# Design review: a nanobody against the Aliiroseovarius marinus DUF695 domain-containing protein

The starting design is a nanobody that lays its CDR3 alongside a strand near the N-terminus of the target, a DUF695 domain-containing protein from Aliiroseovarius marinus. All structures and binding effects described here come from computation, not from experiment.

Target sequence: MTEDNIQLELPEPVFSLLNTSRGGLPAVVVVNGALLNFPHLEIFPWRLSIKVSYSVFAENEMPTVGEQEILNSISDKIEAAVLGSLTEFGSINTLFVARSTWAGTRELIFHVHDPDRADSTLQTLLGNEDWRRDWAYEMQHDPEWNDASAFLYLFSNAIGDGN

Starting nanobody: QVQLVESGGGLVQAGGTLKLSCAASGSTSGILLMAWYRQAPGKQRELVASIDYNGATSYADSVKGRFTISKDNAENTLYLRMNSLKPEDTAVYYCKAFRGSGRILTYYWGQGTQVTVSS

Structure prediction before any mutation:
């Protein structure tokens, strides 16, 4: 009698930069706040963590400006490749969750529908060039987004006061 | 359109077993994921188990080791075998399916089947 389908357009990213502290060290976190109330976590059940090492420190234990430019170049290429990879049905395969710069590591966090497509993309990308910094990735089945919630909670606190 | 019809619910004693079925019909090609949810009185609907098109499964901690999700692709039917049932498992159990195209997700709910576990 009633139509039982519901359509949702995946939200365009809304990025917030948050300065915080973790384990007594400064951290800079970029969070995609469009995911704060995203209701269908199980459709992207694979947490993809990509870690890019850095070792040229400013006084605040953050990367120097030059190191940050290198990290940005690397992370931009990784993000473009992974976010541009679609499912076999032409749907979005990957959501950007957060980027963290902390304690010698830039970590990119995504949630993925089809991990084999993401893996194939990243293996190809690793082989495309001689990367200026070492990076590696891992995927973990996390349909409830348990680990990503910490980043989204930081964003929730920030926007609760401003909007 | 995809239509989902659950069956197999009922009344069972604690420690018992039930097997739920969810028959999918209609435009079933392109389903990215199917899942079982449940909603107990006064609580939010919660994910119980899911299976993706590659066959990867996931379970809520409260049911892991007791429940098994499976899918018969030839029959377009999703199953949930529930062993060692507890009164806390009492809920309406819903089947859910997702299809996607570009940035659009379309999802479908079944009407639900009641599971009641008596002590």
């Amino acid at each position: 009698m009633t139509e039982d389908n519901i359509q949702l357009e995946l939200p365009e990213p809304v990025f917030s930069l948050l300065n915080t502290s973790r384990g007594g060290l400064p951290a800079v976190v970029v969070v995609n706040g469009a995911l704060l109330n995203f209701p269908h976590l199980e459709i992207f059940p694979w947490r993809l963590s990509i870690k890019v090492s850095y070792s040229v420190f400013a006084e605040n234990e953050m990367p120097t400006v030059g190191e940050q430019e290198i990290l940005n170049s690397i992370s931009d290429k990784i993000e473009a490749a992974v976010l541009g990879s679609l499912t076999e049905f032409g749907s979005i395969n990957t959501l950007f969750v957060a980027r963290s710069t902390w304690a010698g590591t830039r970590e990119l966090i995504f949630h993925v529908h089809d991990p084999d497509r993401a893996d194939s993309t990243l293996q190809t990308l690793l082989g495309n060039e001689d990367w200026r910094r070492d990076w590696a990735y891992e995927m973990q089945h996390d349909p409830e987004w348990n680990d990503a919630s910490a980043f989204l909670y930081l964003f929730s606190n920030a926007i609760g006061d401003g909007n | 359109q995809v239509q989902l019809v659950e069956s197999g619910g009922g009344l069972v004693q604690a420690g018992g077993t039930l097997k739920l079925s969810c028959a999918a019909s209609g435009s079933t090609s392109g389903i990215l994921l199917m899942a079982w949810y449940r909603q107990a009185p006064g609580k939010q609907r919660e994910l119980v188990a899911s299976i993706d098109y590659n066959g990867a499964t996931s379970y809520a901690d409260s049911v892991k080791g007791r429940f098994t999700i499976s899918k018969d692709n030839a029959e377009n039917t999703l199953y949930l075998r529930m062993n060692s049932l507890k009164p806390e498992d009492t809920a309406v159990y819903y089947c859910k399916a997702f299809r996607g195209s570009g940035r659009i997700l379309t999802y479908y709910w079944g009407q639900g089947t009641q599971v009641t576990v008596s002590s």

Numbering is sequential along each chain and follows no antibody scheme. Binder R103, L105 and Y107 pair backbone to backbone with target L10, L8 and I6. Binder L33, Y37, K96 and F98 gather around target E42, which sits in a helix. In CDR1, L32 rests against target I43, F89 and H113, while in CDR2, Y53 and S58 reach target D114 and P143. Each trial modifies the template, meaning the best design so far.

## Trial 1: A56Y

With A56Y in CDR2, the modelled interface improves. Alanine only grazes target W46, whereas tyrosine lies against W46, P115 and D116 and hydrogen-bonds to D116. Binder N54 also gains a hydrogen bond to target D114. The ring probably covers tryptophan and proline surfaces that a methyl group cannot span, and its polar hydroxyl suits the acidic surroundings. A56Y enters the template.

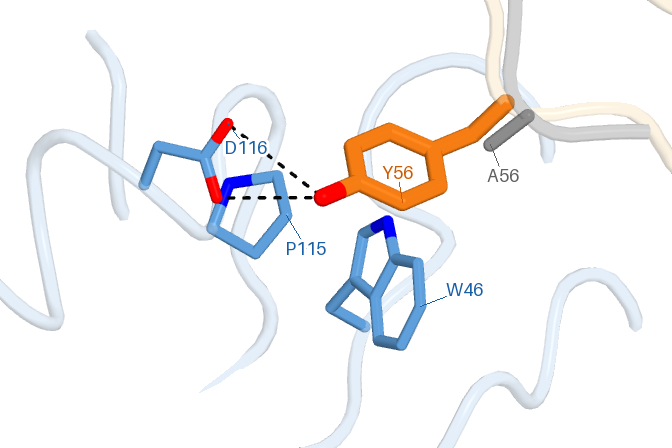
A56Y beside target W46, P115 and D116, with the old side chain in gray, the new one in orange and target residues in blue. Each close-up shows one of several predicted models, with close polar atoms joined by dashes; the text goes by what most predictions agree on, which may be fewer bonds.

## Trial 2: I104H

The CDR3 substitution I104H is predicted to destabilize the complex. Isoleucine spans Q7 and E9 on the target strand, but histidine meets only E9. Losing Q7 may be the cost, along with giving up a branched residue well suited to strand geometry. The template keeps I104.

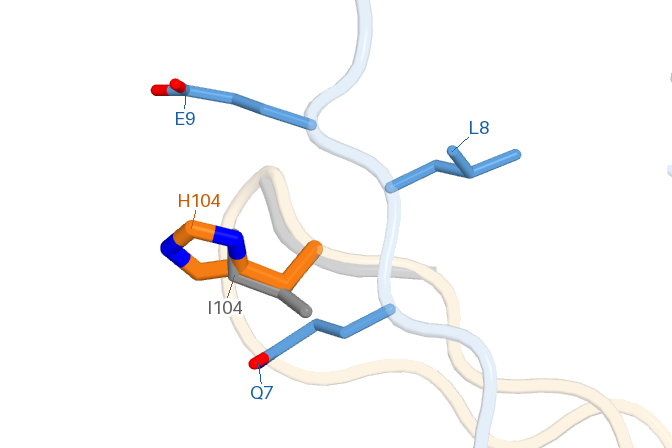
I104H beside target Q7, L8 and E9.

## Trial 3: L33S/Y53E/S58Y/F98L

L33S/Y53E/S58Y/F98L, spread over all three CDRs, underperforms severely in silico. In the template, L33 and F98 cover target E42 and I43, Y53 lies against target E88 and F89, and S58 skims target H141 and P143. The variant cannot be placed reliably, so its contacts are unknown. Less cover for the helix, or a glutamate near target E88, could contribute, but neither is isolated. The set is dropped.

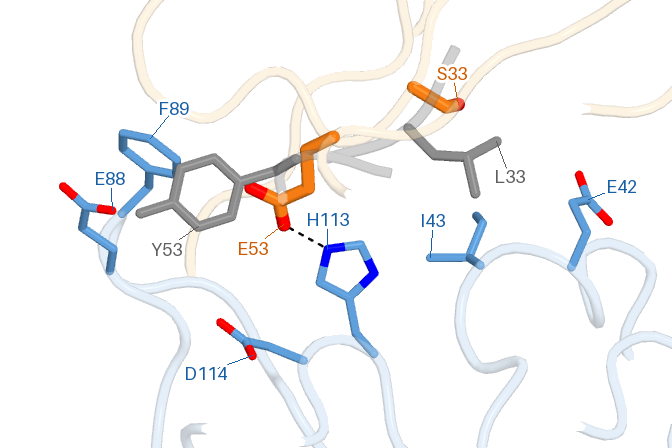
Y53E and L33S with target E42, I43, E88, F89, H113 and D114.

## Trial 4: G30F/K96Y/S101T/T106F

The G30F/K96Y/S101T/T106F variant, altered in CDR1 and CDR3, is predicted to bind much more weakly. No dependable bound arrangement emerges. Tyrosine cannot reproduce the K96 salt bridge to target E42, and T106F puts a large ring where threonine fits against target N5 and Q7. Binder G30 and S101 only brush target F89 and S91 beforehand. Lost charge pairing and crowding are both plausible causes, and the template stands.

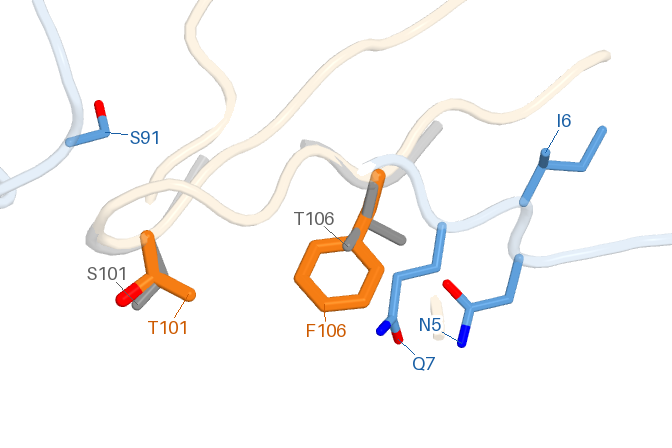
T106F and S101T with target N5, I6, Q7 and S91.

## Trial 5: S58N

S58N in CDR2 leaves predicted binding about the same. The longer asparagine settles against target H141 and P143, which serine hardly reaches. Elsewhere, binder L33 loses target I43 and binder K96 loses its salt bridge to target E42, perhaps offsetting the gain. The substitution is not kept.

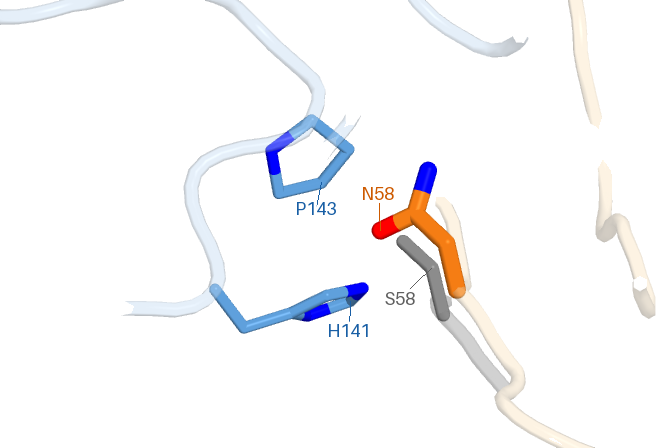
S58N beside target H141 and P143.

## Trial 6: Y107V

In silico, Y107V in CDR3 performs on a par with the template. Valine gives up the ring's contacts with target I6 and H40 but preserves the backbone hydrogen bond to I6, and binder L105 gains contact with target L8. This suggests that backbone pairing matters more here than the aromatic side chain. Y107 stays.

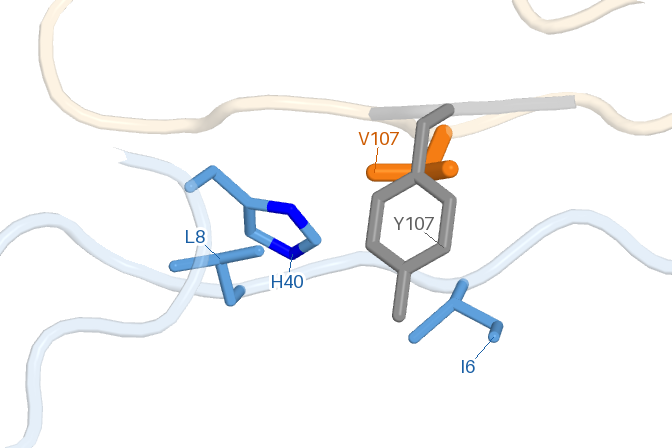
Y107V beside target I6, L8 and H40.

## Trial 7: G30V/L33V/S58T/I104F

Under G30V/L33V/S58T/I104F, the modelled interface deteriorates sharply. V30 makes fuller contact with target F89, as T58 does with target H141 and P143, and F104 retains target Q7 and E9. However, the shorter V33 holds target I43 without reaching E42, and the K96 salt bridge to E42 disappears. Binder L32 also loses a backbone hydrogen bond to target H113, and T106 its fit against target Q7. Erosion around E42 is a plausible cause, though no single substitution can be blamed. None is carried forward.

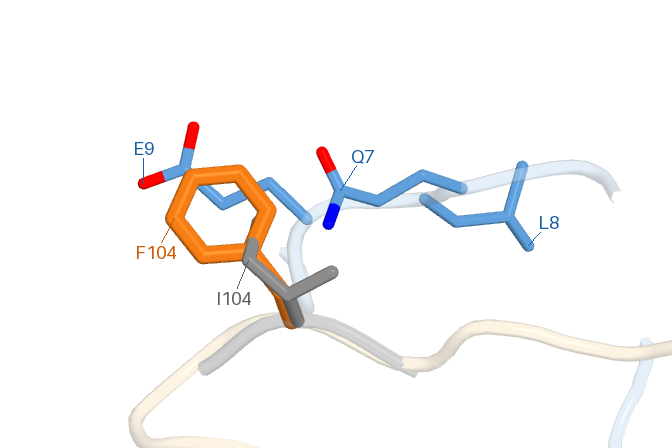
I104F beside target Q7, L8 and E9.

## Trial 8: Y53D/F98Y

Y53D/F98Y is predicted to stabilize the complex. In CDR3, Y98 preserves the ring's contacts with target H40, E42 and I43 and adds hydrogen bonds to H40 and E42, both natural partners for a hydroxyl. In CDR2, D53 stays against target F89 and trades packing with E88 for a hydrogen bond to H113. Binder Y107 also picks up target L8. The added polar bonds probably help, but the two substitutions cannot be credited separately. Both join the template.

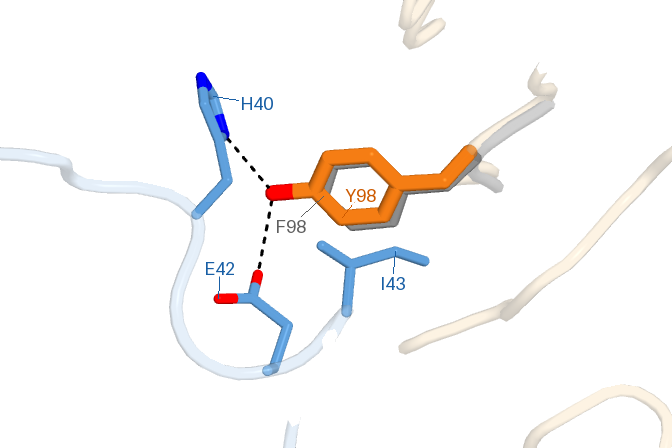
F98Y beside target H40, E42 and I43.

## Trial 9: S29F

S29F in CDR1 makes no appreciable difference in silico. Serine has no consistent partner, while phenylalanine meets the ring of target F89. Meanwhile binder Q1 loses a hydrogen bond to target N5 and binder L105 loses contact with target I43, which may cancel the benefit. The template is unchanged.

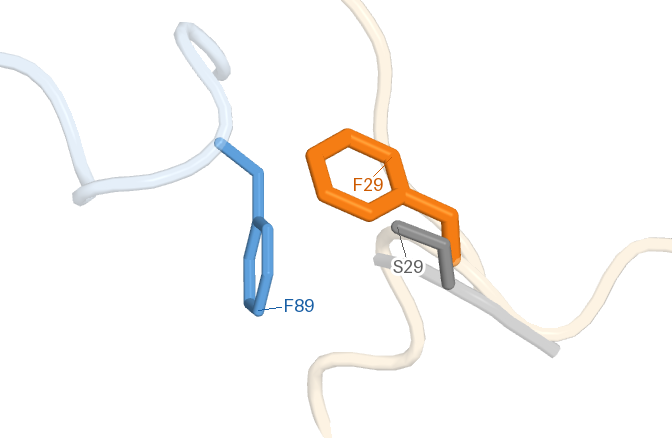
S29F beside target F89.

## Trial 10: S29F/L32I/D52N/S58T

The S29F/L32I/D52N/S58T variant outperforms the template in silico. In CDR1, F29 again reaches target F89, while I32 gives up leucine's contacts with target I43, T87 and F89 and stays against H113, with a backbone hydrogen bond. In CDR2, N52 bonds to the backbone of target H113, which aspartate only grazes, and T58 lies against target H141 and P143, hydrogen-bonding to H141. Binder N54 engages target D114 and D116 more fully, R103 gains packing with target L10, and L105 loses target H40.

Replacing a negative charge with a hydrogen-bond donor plausibly suits this acidic stretch of the target. Still, only S29F has been tried alone, with a neutral result, so the credit belongs to the set. It becomes the template.

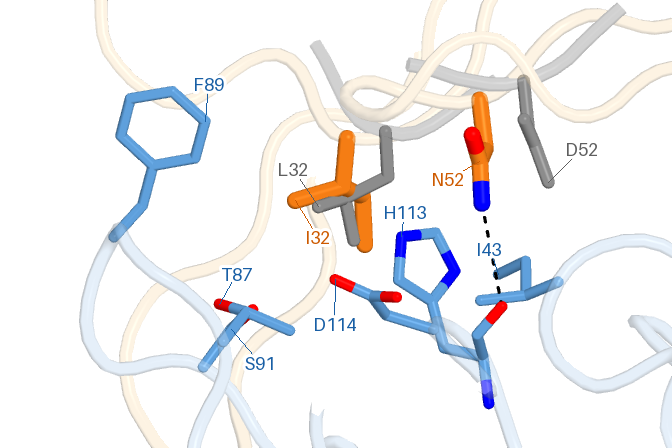
L32I and D52N with target I43, T87, F89, S91, H113 and D114.

## Trial 11: T28I

With T28I in CDR1, predicted binding holds level. Neither side chain makes lasting contact with the target, so the added hydrophobic surface apparently finds no partner. Binder N54 loses its packing against target D114 at no evident cost. T28 remains.

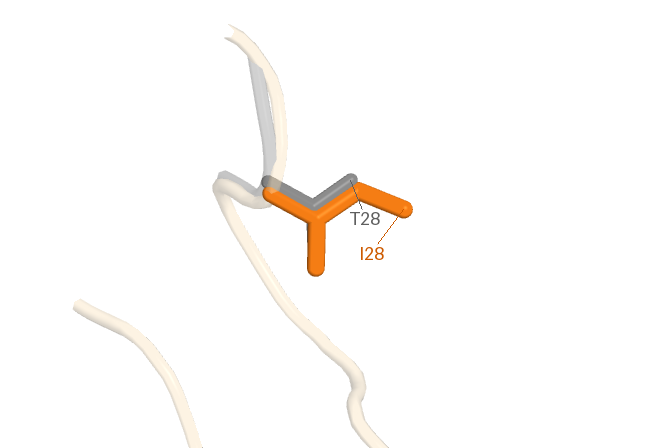
T28I, with no target residue near enough to be drawn.

## Trial 12: N54G

N54G in CDR2 is predicted to leave the complex about as stable as before. Asparagine lies against target D114 and hydrogen-bonds to D114 and D116, and glycine loses all of this. The contacts do not explain the result, although surface hydrogen bonds often add little because water can replace them. The template keeps N54.

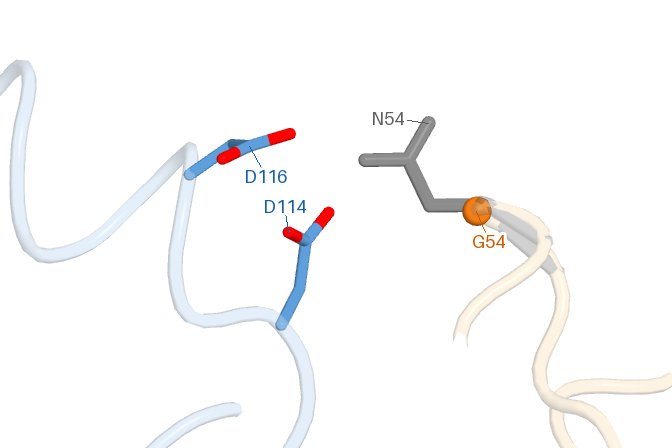
N54G beside target D114 and D116.

## Trial 13: R99Q

The CDR3 variant R99Q roughly matches the template in silico. Neither arginine nor glutamine engages the target consistently, so this positive charge seems dispensable. Binder R103 loses its packing against target L10 without a clear penalty. R99Q is not adopted.

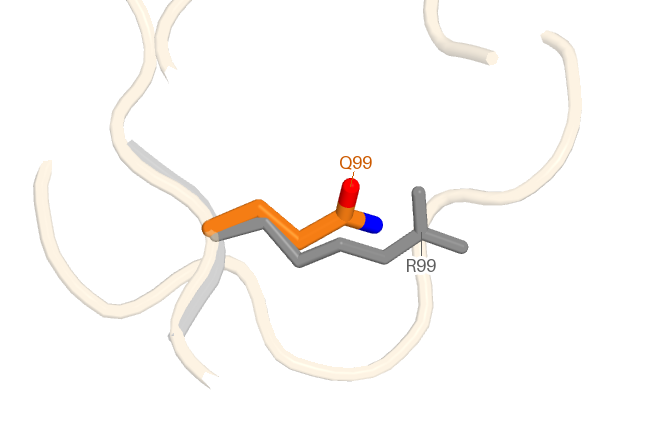
R99Q, with no target residue within drawing range.

## Trial 14: G30A/L33P/S101D/L105I

G30A/L33P/S101D/L105I is predicted to destabilize the complex greatly. The variant has no trustworthy placement, so explanations rest on the old contacts. Proline could distort CDR1 where L33 covers target E42 and I43. L105I reshapes a CDR3 residue nestled among target L8, L10 and I43. S101D adds charge near target G90 and S91, and G30A restricts the backbone near target F89. These effects cannot be separated, and the set is discarded.

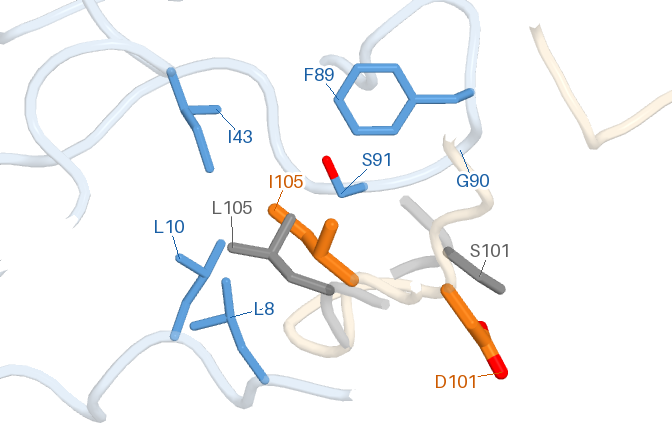
L105I and S101D with target L8, L10, I43, F89, G90 and S91.

## Trial 15: T28I/N54G

Combining T28I/N54G yields no clear change in predicted binding. Binder position 28 remains out of contact, and G54 again forfeits the hydrogen bonds to target D114 and D116. This agrees with the single substitutions and suggests that neither side chain carries much of the interface. The template stands.

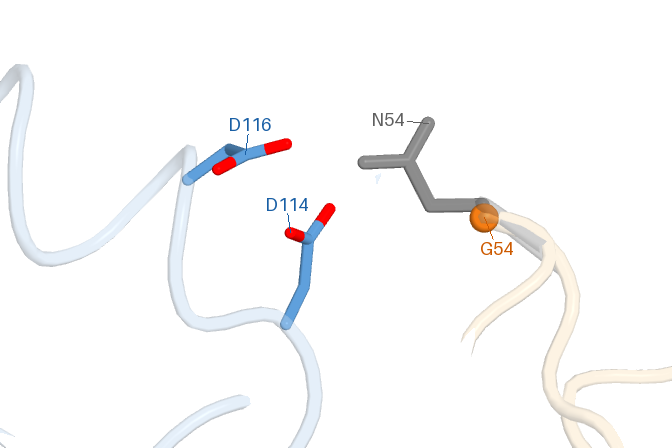
N54G with target D114 and D116.

## Trial 16: I32L/D53Y/Y56A/G100S

The I32L/D53Y/Y56A/G100S variant, which restores three starting residues, is predicted to bind far more weakly. L32 regains target T87 and F89, and Y53 spreads over target E88, F89, H113 and D114, hydrogen-bonding to D114 in place of H113. A56 loses target W46, P115 and D116, and nearby binder N54 loosens its hold on D114 and D116. S100 grazes target S91 but no longer F89, while binder L33 shifts from target I43 to H113. Trial 1 makes the loss of Y56 a likely contributor, though it is not isolated here. The template is retained.

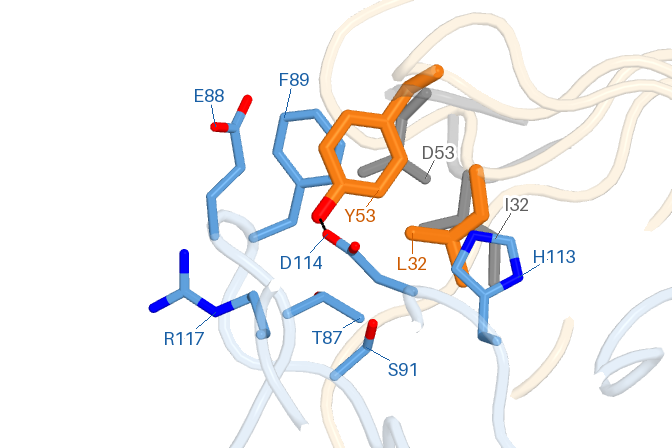
D53Y and I32L with target T87, E88, F89, S91, H113, D114 and R117.

## The final design and what the target favors

The best design is that of trial 10, which carries S29F/L32I/D52N/Y53D/A56Y/S58T/F98Y. It is predicted to bind much more tightly than the start, and its interface is modelled with confidence.

Final nanobody: QVQLVESGGGLVQAGGTLKLSCAASGSTFGIILMAWYRQAPGKQRELVASINDNGYTTYADSVKGRFTISKDNAENTLYLRMNSLKPEDTAVYYCKAYRGSGRILTYYWGQGTQVTVSS

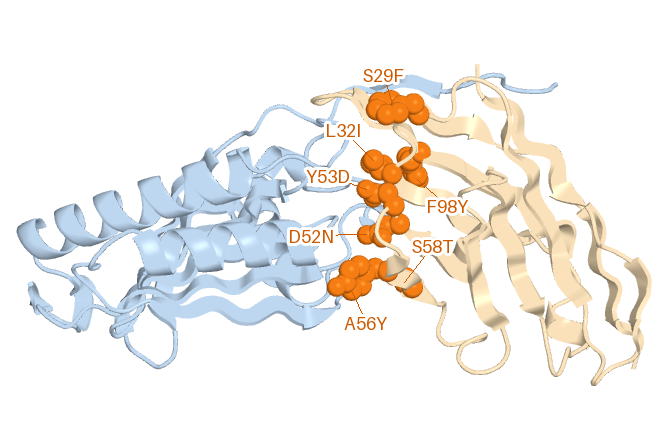
The whole final complex, with the target in pale blue, the binder in pale orange and side chains that differ from the start as orange spheres.

The predictions favor a CDR3 that pairs with the target's N-terminal strand through the backbone of binder positions 103, 105 and 107. Isoleucine is preferred to histidine at 104, and leucine at 105 supplies hydrophobic contact. Around target H40, E42 and I43, the favored arrangement combines hydrophobic L33, positively charged K96 and the hydrogen-bonding tyrosines Y37 and Y98.

In CDR2, tyrosine at 56, facing target W46, P115 and D116, is the only predicted gain traced to a single substitution. Small polar residues at 52, 53 and 58, bonding to target H113 and H141, are supported only in combinations, as are binder F29, I32 and Y98.

Binder positions 28, 54, 99 and 107 tolerate the replacements tried. The predictions argue against removing Y56 or disturbing the residues around target E42: every variant that replaces L33 or K96 fares far worse in silico, although each carries other substitutions too.